A nanobody against a FeoA-like iron transport protein

The target is the ferrous iron transporter FeoA-like domain-containing protein from Erysipelotrichaceae.

Target sequence: MPLTLADVGKAYTIVRITGKDEVRTHLRNLGFVENGIVSIVSSINGNLIVEVKDCRMAMNESLARRIMV

Starting nanobody, numbered sequentially along the chain: QVQLVESGGGSVQAGGSLRLSCAASGSTSSVYIYGWFRQAPGKEREGVAALHPLLEVLYYADSVKGRFTVSLDNAKNTVYLQMNSLKPEDTALYYCAAKRSSDGLRARPEEYDYWGQGTQVTVSA

Modelled complex:
């Protein structure tokens, strides 16, 4: 499922990043990799704060939808 | 070769607001991440915020989250740091920095290639 449908505060394993574009490569470089662990810290009005390897990052819903868990 | 010039520093009372600007020039197409750093007297330089312009992914240090906002004006190649609800502990020399690699959004100063001269922010009680 897309990360945007995941429960806040739970840890999930990344299955894949969608698309075959430059965005996918950059997300992987930031730590969003297959079999990596991701969680949602907060989700308000399509603005997500996500955590990967103790780094909290803010991203929009459109980008977060590319992260499949 | 990227040049970064900060502006907008100054003195303000606690609870006030300031907006810092960082004008980027030169080979800016090679920049993947912009960061804001600060250094208070007697302390190590610390990361405050970072921006991945392509992805629009943002990082904020816990000490400034909810109070500071980073943004980019692509037309002007200018990065902004909006600082609200300022506290005396925010007093520092603020630096803009740019990174030629897209590895990690954490604001670690040793990973940044280009630096501005800094702009002083002073917050009085």
């Amino acid at each position: 499922m897309p990360l945007t449908l995941a429960d806040v505060g739970k840890a999930y394993t990344i299955v894949r990043i969608t698309g075959k574009d430059e965005v996918r490569t950059h997300l992987r470089n930031l730590g969003f990799v297959e079999n990596g662990i991701v969680s949602i810290v907060s989700s308000i009005n399509g603005n997500l704060i996500v955590e990967v390897k103790d780094c909290r990052m803010a991203m929009n819903e459109s980008l977060a939808r590319r992260i499949m868990v | 070769q990227v040049q970064l010039v900060e502006s907008g520093g100054g003195s303000v009372q606690a609870g006030g607001s300031l907006r810092l600007s960082c004008a980027a020039s030169g080979s800016t197409s090679s920049v993947y991440i912009y960061g804001w750093f600060r250094q208070a007297p007697g302390k190590e330089r610390e990361g405050v915020a970072a921006l991945h312009p392509l992805l629009e992914v943002l990082y904020y240090a816990d000490s400034v989250k909810g109070r500071f906002t980073v943004s980019l004006d692509n037309a002007k190649n200018t990065v902004y740091l909006q600082m609200n609800s300022l506290k005396p502990e925010d007093t520092a020399l603020y630096y803009c920095a740019a990174k030629r690699s897209s590895d990690g959004l954490r604001a670690r100063p040793e990973e940044y290639d280009y630096w501005g001269q800094g702009t002083q922010v002073t917050v009085s009680a």

All structures and changes in binding described here are computed, not measured.

Round 1. The starting design is the baseline, and the edits are H52T and D103S. Binder His52, in CDR2, rests against the target's helical His26 and Leu30, while Asp103, in CDR3, grazes target Asn29. If tested, the pair should come out far behind the baseline, so it is dropped. No reliable pose emerges. Threonine may be too short to replace the ring, though either edit could be responsible.

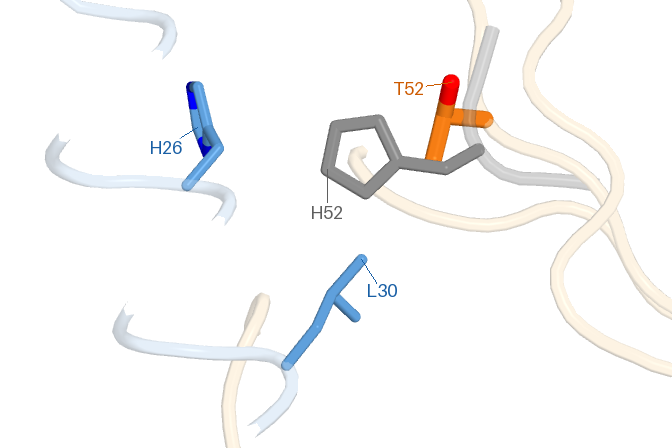
H52T laid onto the baseline pose near target His26 and Leu30, with the old side chain gray, the new one orange and target residues blue. Only one of the repeated predictions is pictured each time, with dashes for its possible hydrogen bonds; some don't hold up in repeat predictions, and the text doesn't count them.

Round 2. V57I and L58N alter CDR2, where Val57 sits against target Leu30, Met57 and Met59, and Leu58 makes a main-chain hydrogen bond with target Ala58. The modelled binder underperforms the baseline and is set aside. Its placement is uncertain, but isoleucine's extra carbon could crowd an already snug site.

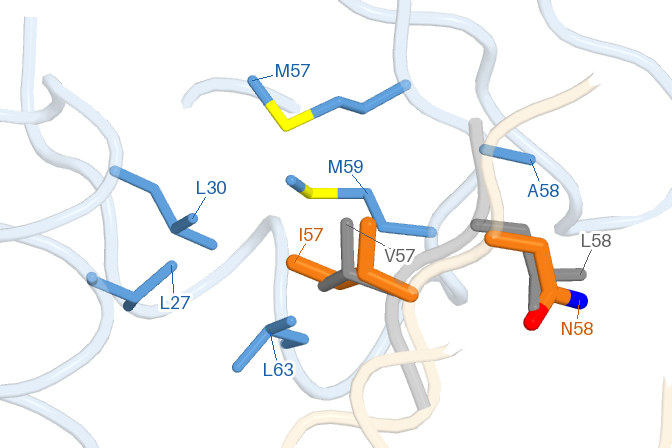
V57I and L58N beside target Leu30, Met57, Ala58 and Met59.

Round 3. E56F, L58G and S102N come together. In CDR2, Glu56 brushes target Ala58 and Asn60, and Leu58 pairs with that alanine's backbone; in CDR3, Ser102 hydrogen-bonds to target Asn29. Grafting these onto the baseline loosens its predicted grip, and none is kept. There is no dependable pose, though glycine might make the pairing segment too flexible.

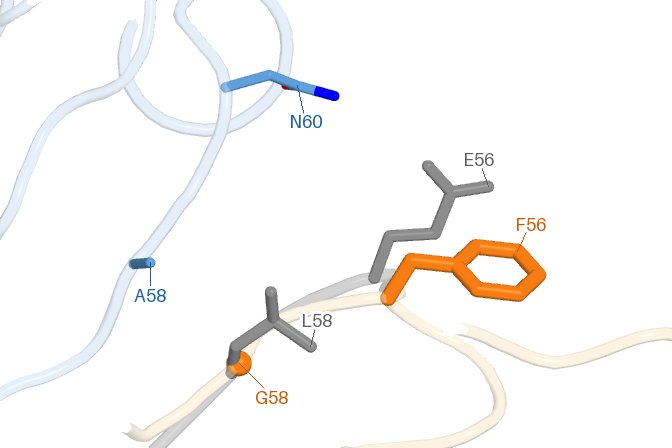
L58G and E56F near target Ala58 and Asn60.

Round 4. V57T and L58F replace the binder valine that meets target Leu30, Met57 and Met59, and the leucine bonded to target Ala58. The prediction is impaired binding, so the baseline stands. The pose is unresolved. Threonine keeps valine's shape but brings a hydroxyl, which probably suits these greasy neighbours poorly.

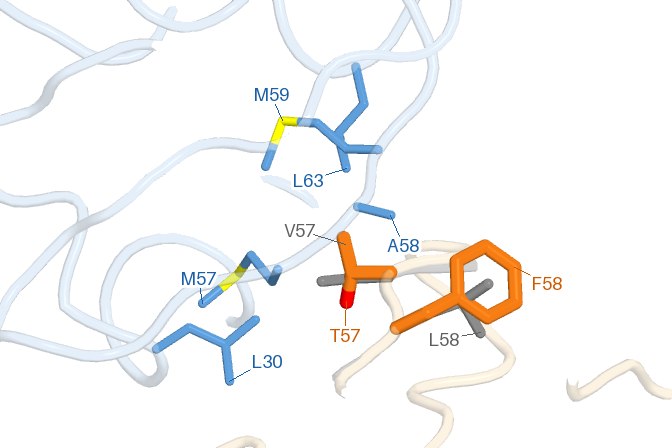
V57T and L58F with target Leu30, Met57, Ala58 and Met59.

Round 5. L58I changes the binder's backbone partner for target Ala58, and L105A shortens a CDR3 leucine lying on target Met57. The computed effect on binding is strongly negative, and both are discarded. No pose is trustworthy, but alanine would plausibly leave the methionine poorly covered.

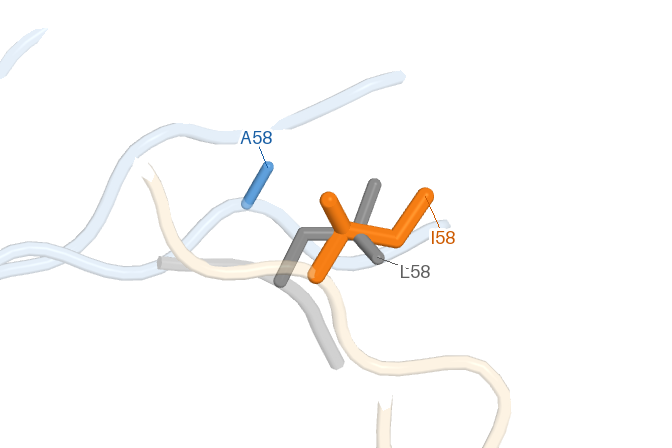
L58I opposite target Ala58.

Round 6. The edits are L54I and D103Y. Leu54, in CDR2, leans on target Glu22 and His26, and Asp103 only skims target Asn29. In a test, this variant should come out ahead, and it becomes the baseline. Ile54 keeps just the His26 contact, while Tyr103 lightly touches target Asn29 and Leu30. Binder Val31 takes over from Tyr32 against target His26, and binder Ser102 loses its bond to Asn29. These contacts do not readily explain the gain.

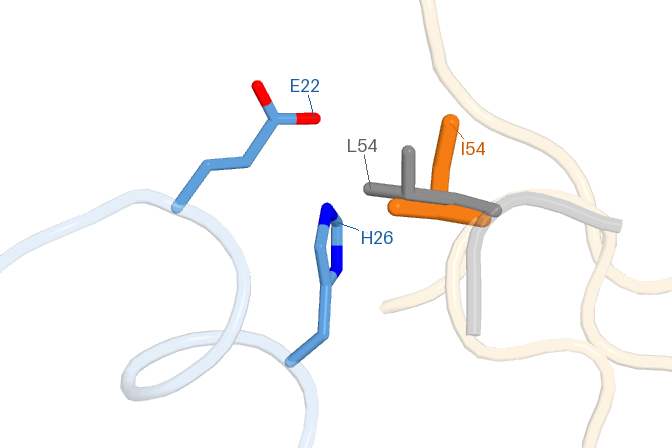
L54I beside target Glu22 and His26.

Round 7. L55F and L58F put two rings into CDR2. Leu55 nestles among target Val23, His26, Leu27, Leu30 and Leu63, and Leu58 bonds to the backbone of target Ala58. The binder is predicted to underperform the baseline by a wide margin and is rejected. It finds no convincing pose, perhaps because the hollow around binder position 55 cannot take a rigid ring.

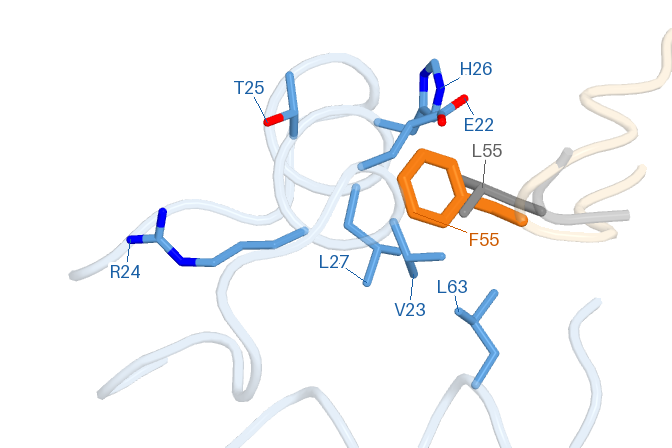
L55F laid onto the baseline pose among target Val23, His26, Leu27 and Leu63.

Round 8. L55F is now paired with L58M, replacing the same two leucines, one tucked against the target's helices and one paired with its strand. Adding them greatly loosens the modelled grip, so the baseline stays. Again no pose settles. A flexible side chain at binder position 58 is no rescue, which turns suspicion toward Phe55.

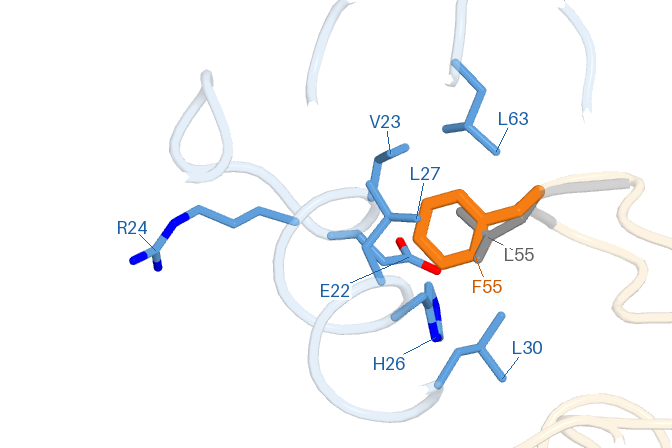
L55F laid onto the baseline pose by target Val23, His26, Leu27, Leu30 and Leu63.

Round 9. Y32A removes a CDR1 ring that now has no lasting target contact, and L105I reshapes the leucine on target Met57. The prediction is improved binding, and both edits enter the baseline. Ile105 still covers Met57. Binder Ser102 regains its bond to target Asn29, Tyr103 settles against that residue, and Arg106 gains a bond to the backbone of target Asp54. Binder Val31 leaves target His26, and Leu55 leaves target Leu30. CDR3 seems better seated, through either edit or both.

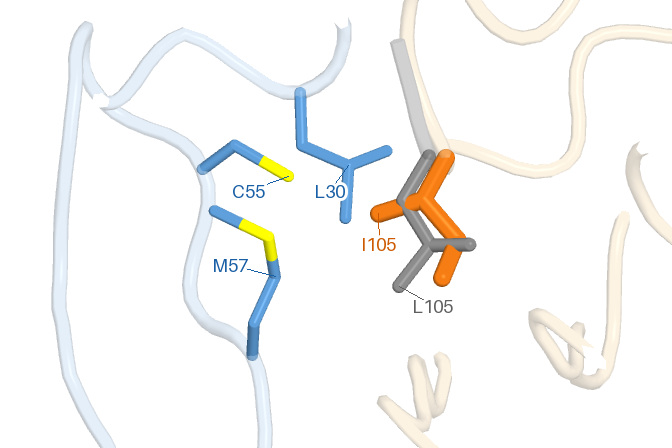
L105I near target Leu30, Cys55 and Met57.

Round 10. S102G and G104Y alter CDR3, where Ser102 bonds to target Asn29 and Gly104 skims target Asn29 and Leu30. The expected effect on binding is strongly negative, and neither is kept. Tyr104 lies against target Leu30 and Lys53, hydrogen-bonding to the lysine, and binder Leu55 recovers Leu30. But Gly102 cannot keep the serine's bond, and binder Arg106 loses its bond to target Asp54. Those polar anchors may be worth more than the added packing.

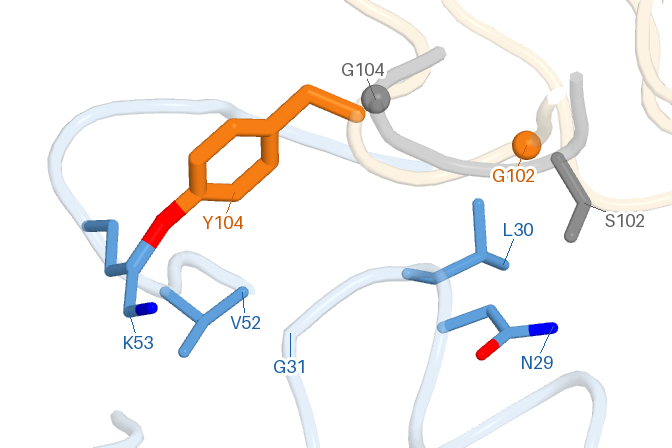
G104Y and S102G near target Asn29, Leu30 and Lys53.

Round 11. The edits are V57I, I105L and A107M. Binder Val57 touches target Leu30, Met57 and Met59, Ile105 shares that Met57, and Ala107 in CDR3 has no persistent partner. If tested, the trio should fall far behind the baseline, which is retained. No clear pose results. Reshaping both side chains around one target methionine may spoil their fit.

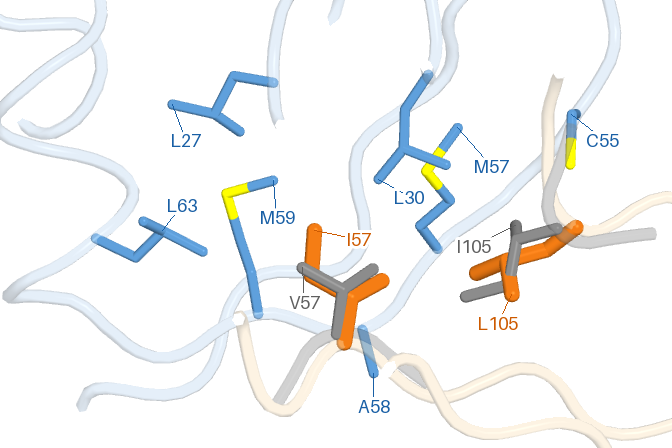
V57I and I105L around target Leu30, Met57 and Met59.

Round 12. I54N, Y59H and S102D replace binder residues that respectively rest on target His26, rest on target Cys55 and bond to target Asn29. The modelled binder badly underperforms the baseline and is dropped. Without a credible pose the cause is open, though making two packing residues more polar and adding a charge could all raise the cost of shedding water.

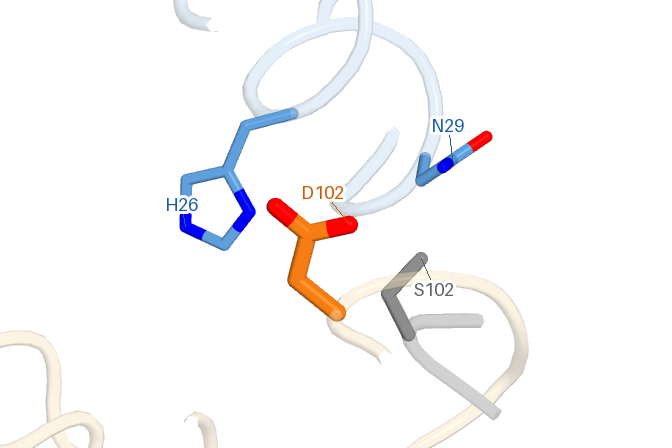
S102D near target His26 and Asn29.

Round 13. Y59F takes the hydroxyl off the CDR2 ring on target Cys55, and S102N swaps the serine bonded to target Asn29. Grafting them onto the baseline weakens its predicted hold, so they go no further. Phe59 only grazes target Cys55 and Arg56, whereas Asn102 keeps the bond and also packs against Asn29. The looser ring contact may be the cost, although the larger residue at 102 is not cleared.

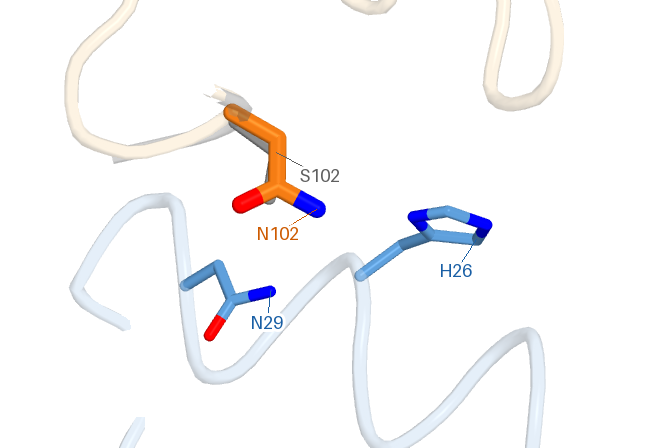
S102N beside target His26 and Asn29.

Round 14. I54L and I105L restore the original leucines in place of the isoleucines on target His26 and Met57. The prediction is severely impaired binding, and the isoleucines stay. Leu54 reaches target Glu22 as well as His26, and Leu105 still meets Met57, so the contacts do not account for the drop. Branching close to the backbone may help hold a loop in shape.

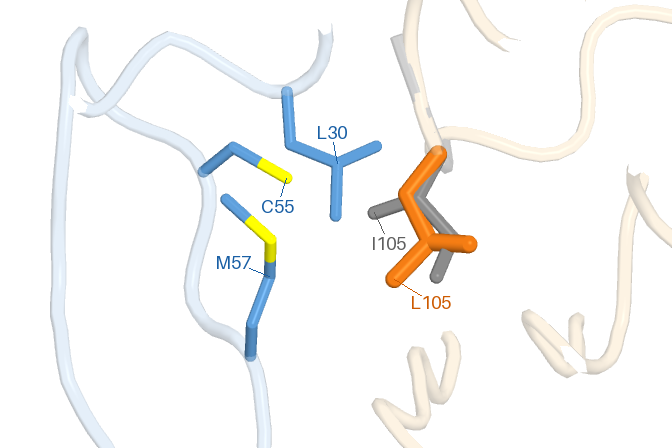
I105L by target Leu30, Cys55 and Met57.

Round 15. I54L, V57I and A107M change the binder isoleucine on target His26, the valine against target Leu30, Met57 and Met59, and an alanine with no stable contact. The computed effect on binding is strongly negative, leaving the baseline as it is. The pose is undefined, as with each earlier variant carrying Ile57, which suggests limited room there.

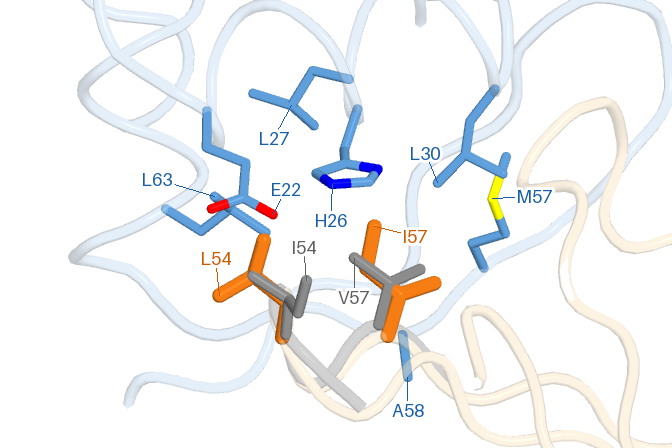
V57I and I54L near target Glu22, His26, Leu30 and Met57.

Round 16. L55F is combined with L58I. Binder Leu55 currently contacts target Val23, His26, Leu27 and Leu63, and Leu58 pairs with target Ala58. A test should put this variant far behind the baseline, and it is discarded. There is no firm pose. Phe55 fares equally poorly with three different companions, consistent with crowding, though it is never tried alone.

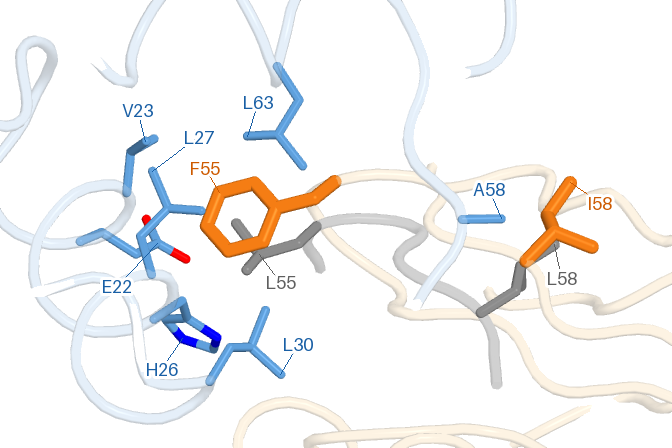
L55F and L58I with target Val23, His26, Leu27, Ala58 and Leu63.

Round 17. The edits are L58N, I105L and R106K. Binder Leu58 bonds to target Ala58 and Ile105 covers target Met57, while Arg106 bonds to the backbone of target Lys53 and Asp54 and lies along Cys55. The binder is predicted to underperform the baseline and is not kept. Asn58 and Leu105 preserve their predecessors' contacts, and target Leu30 trades binder Val57 for Leu55. Lys106, however, merely brushes target Asp54 and Cys55. Lysine probably cannot reproduce the spread of hydrogen bonds from arginine's flat guanidinium group.

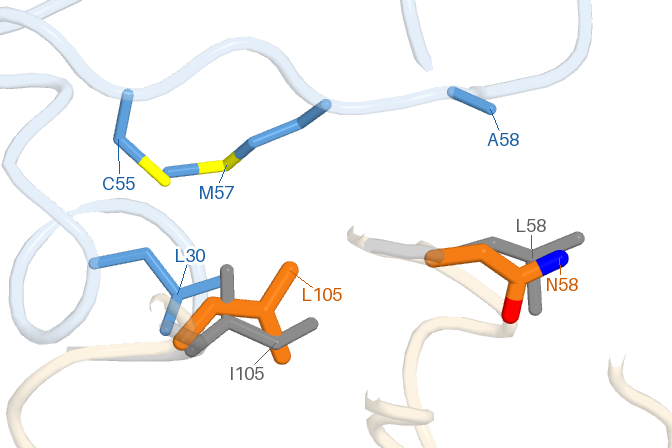
L58N and I105L near target Leu30, Cys55, Met57 and Ala58.

Round 18. P53V, I54L and G104H come together. Pro53, in CDR2, has no consistent target contact, Ile54 rests on target His26, and Gly104 skims target Asn29 and Leu30. Grafting them onto the baseline improves its predicted grip, and all are kept. Val53 makes no steady contact and His104 only grazes Asn29, but Leu54 adds target Glu22. Binder His52 now hydrogen-bonds to target His26, Ser102 packs against it, and Leu55 regains target Leu30. Replacing the proline may let CDR2 settle onto the helix, though no edit is isolated.

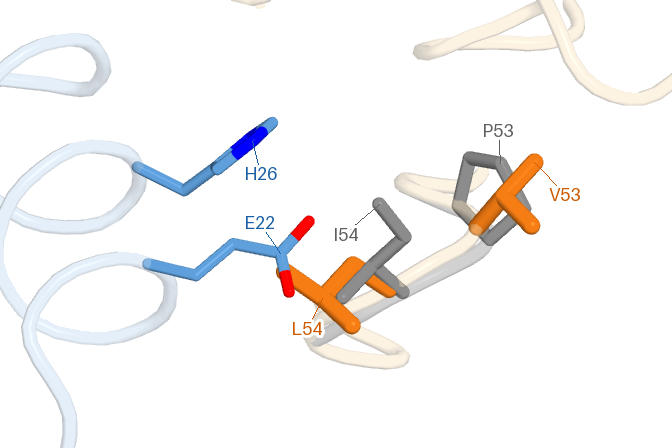
I54L and P53V near target Glu22 and His26.

This last baseline is the best design overall, carrying Y32A, P53V, D103Y, G104H and L105I. It is predicted to bind far better than the start, with moderate confidence in the interface.

Final nanobody: QVQLVESGGGSVQAGGSLRLSCAASGSTSSVAIYGWFRQAPGKEREGVAALHVLLEVLYYADSVKGRFTVSLDNAKNTVYLQMNSLKPEDTALYYCAAKRSSYHIRARPEEYDYWGQGTQVTVSA

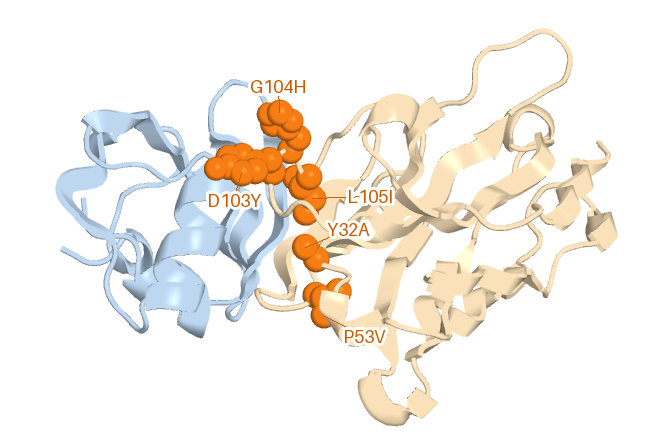
The final complex, with the target pale blue, the binder pale orange and the side chains that differ from the start as orange spheres.

The predictions favor a CDR2 that fits closely between the target's helices and strand. Binder His52 bonds to target His26, Leu55 fills the hollow lined by target Val23, His26, Leu27, Leu30 and Leu63, and a compact, nonpolar Val57 meets target Leu30, Met57 and Met59. Binder Leu58 supplies the backbone pairing with target Ala58, and Tyr59 covers target Cys55. Position 54 takes leucine or isoleucine against the helix, depending on its neighbours.

From CDR3, they favor hydrogen bonds to target Asn29 from a small Ser102 and an aromatic Tyr103, isoleucine at 105 on target Met57, and arginine at 106 reaching the backbone of target Asp54. They argue against phenylalanine at binder position 55, isoleucine or threonine at 57, replacing Ser102 or Leu58, alanine or a return to leucine at 105, and lysine at 106. Because every round combines edits, each of these preferences remains an inference.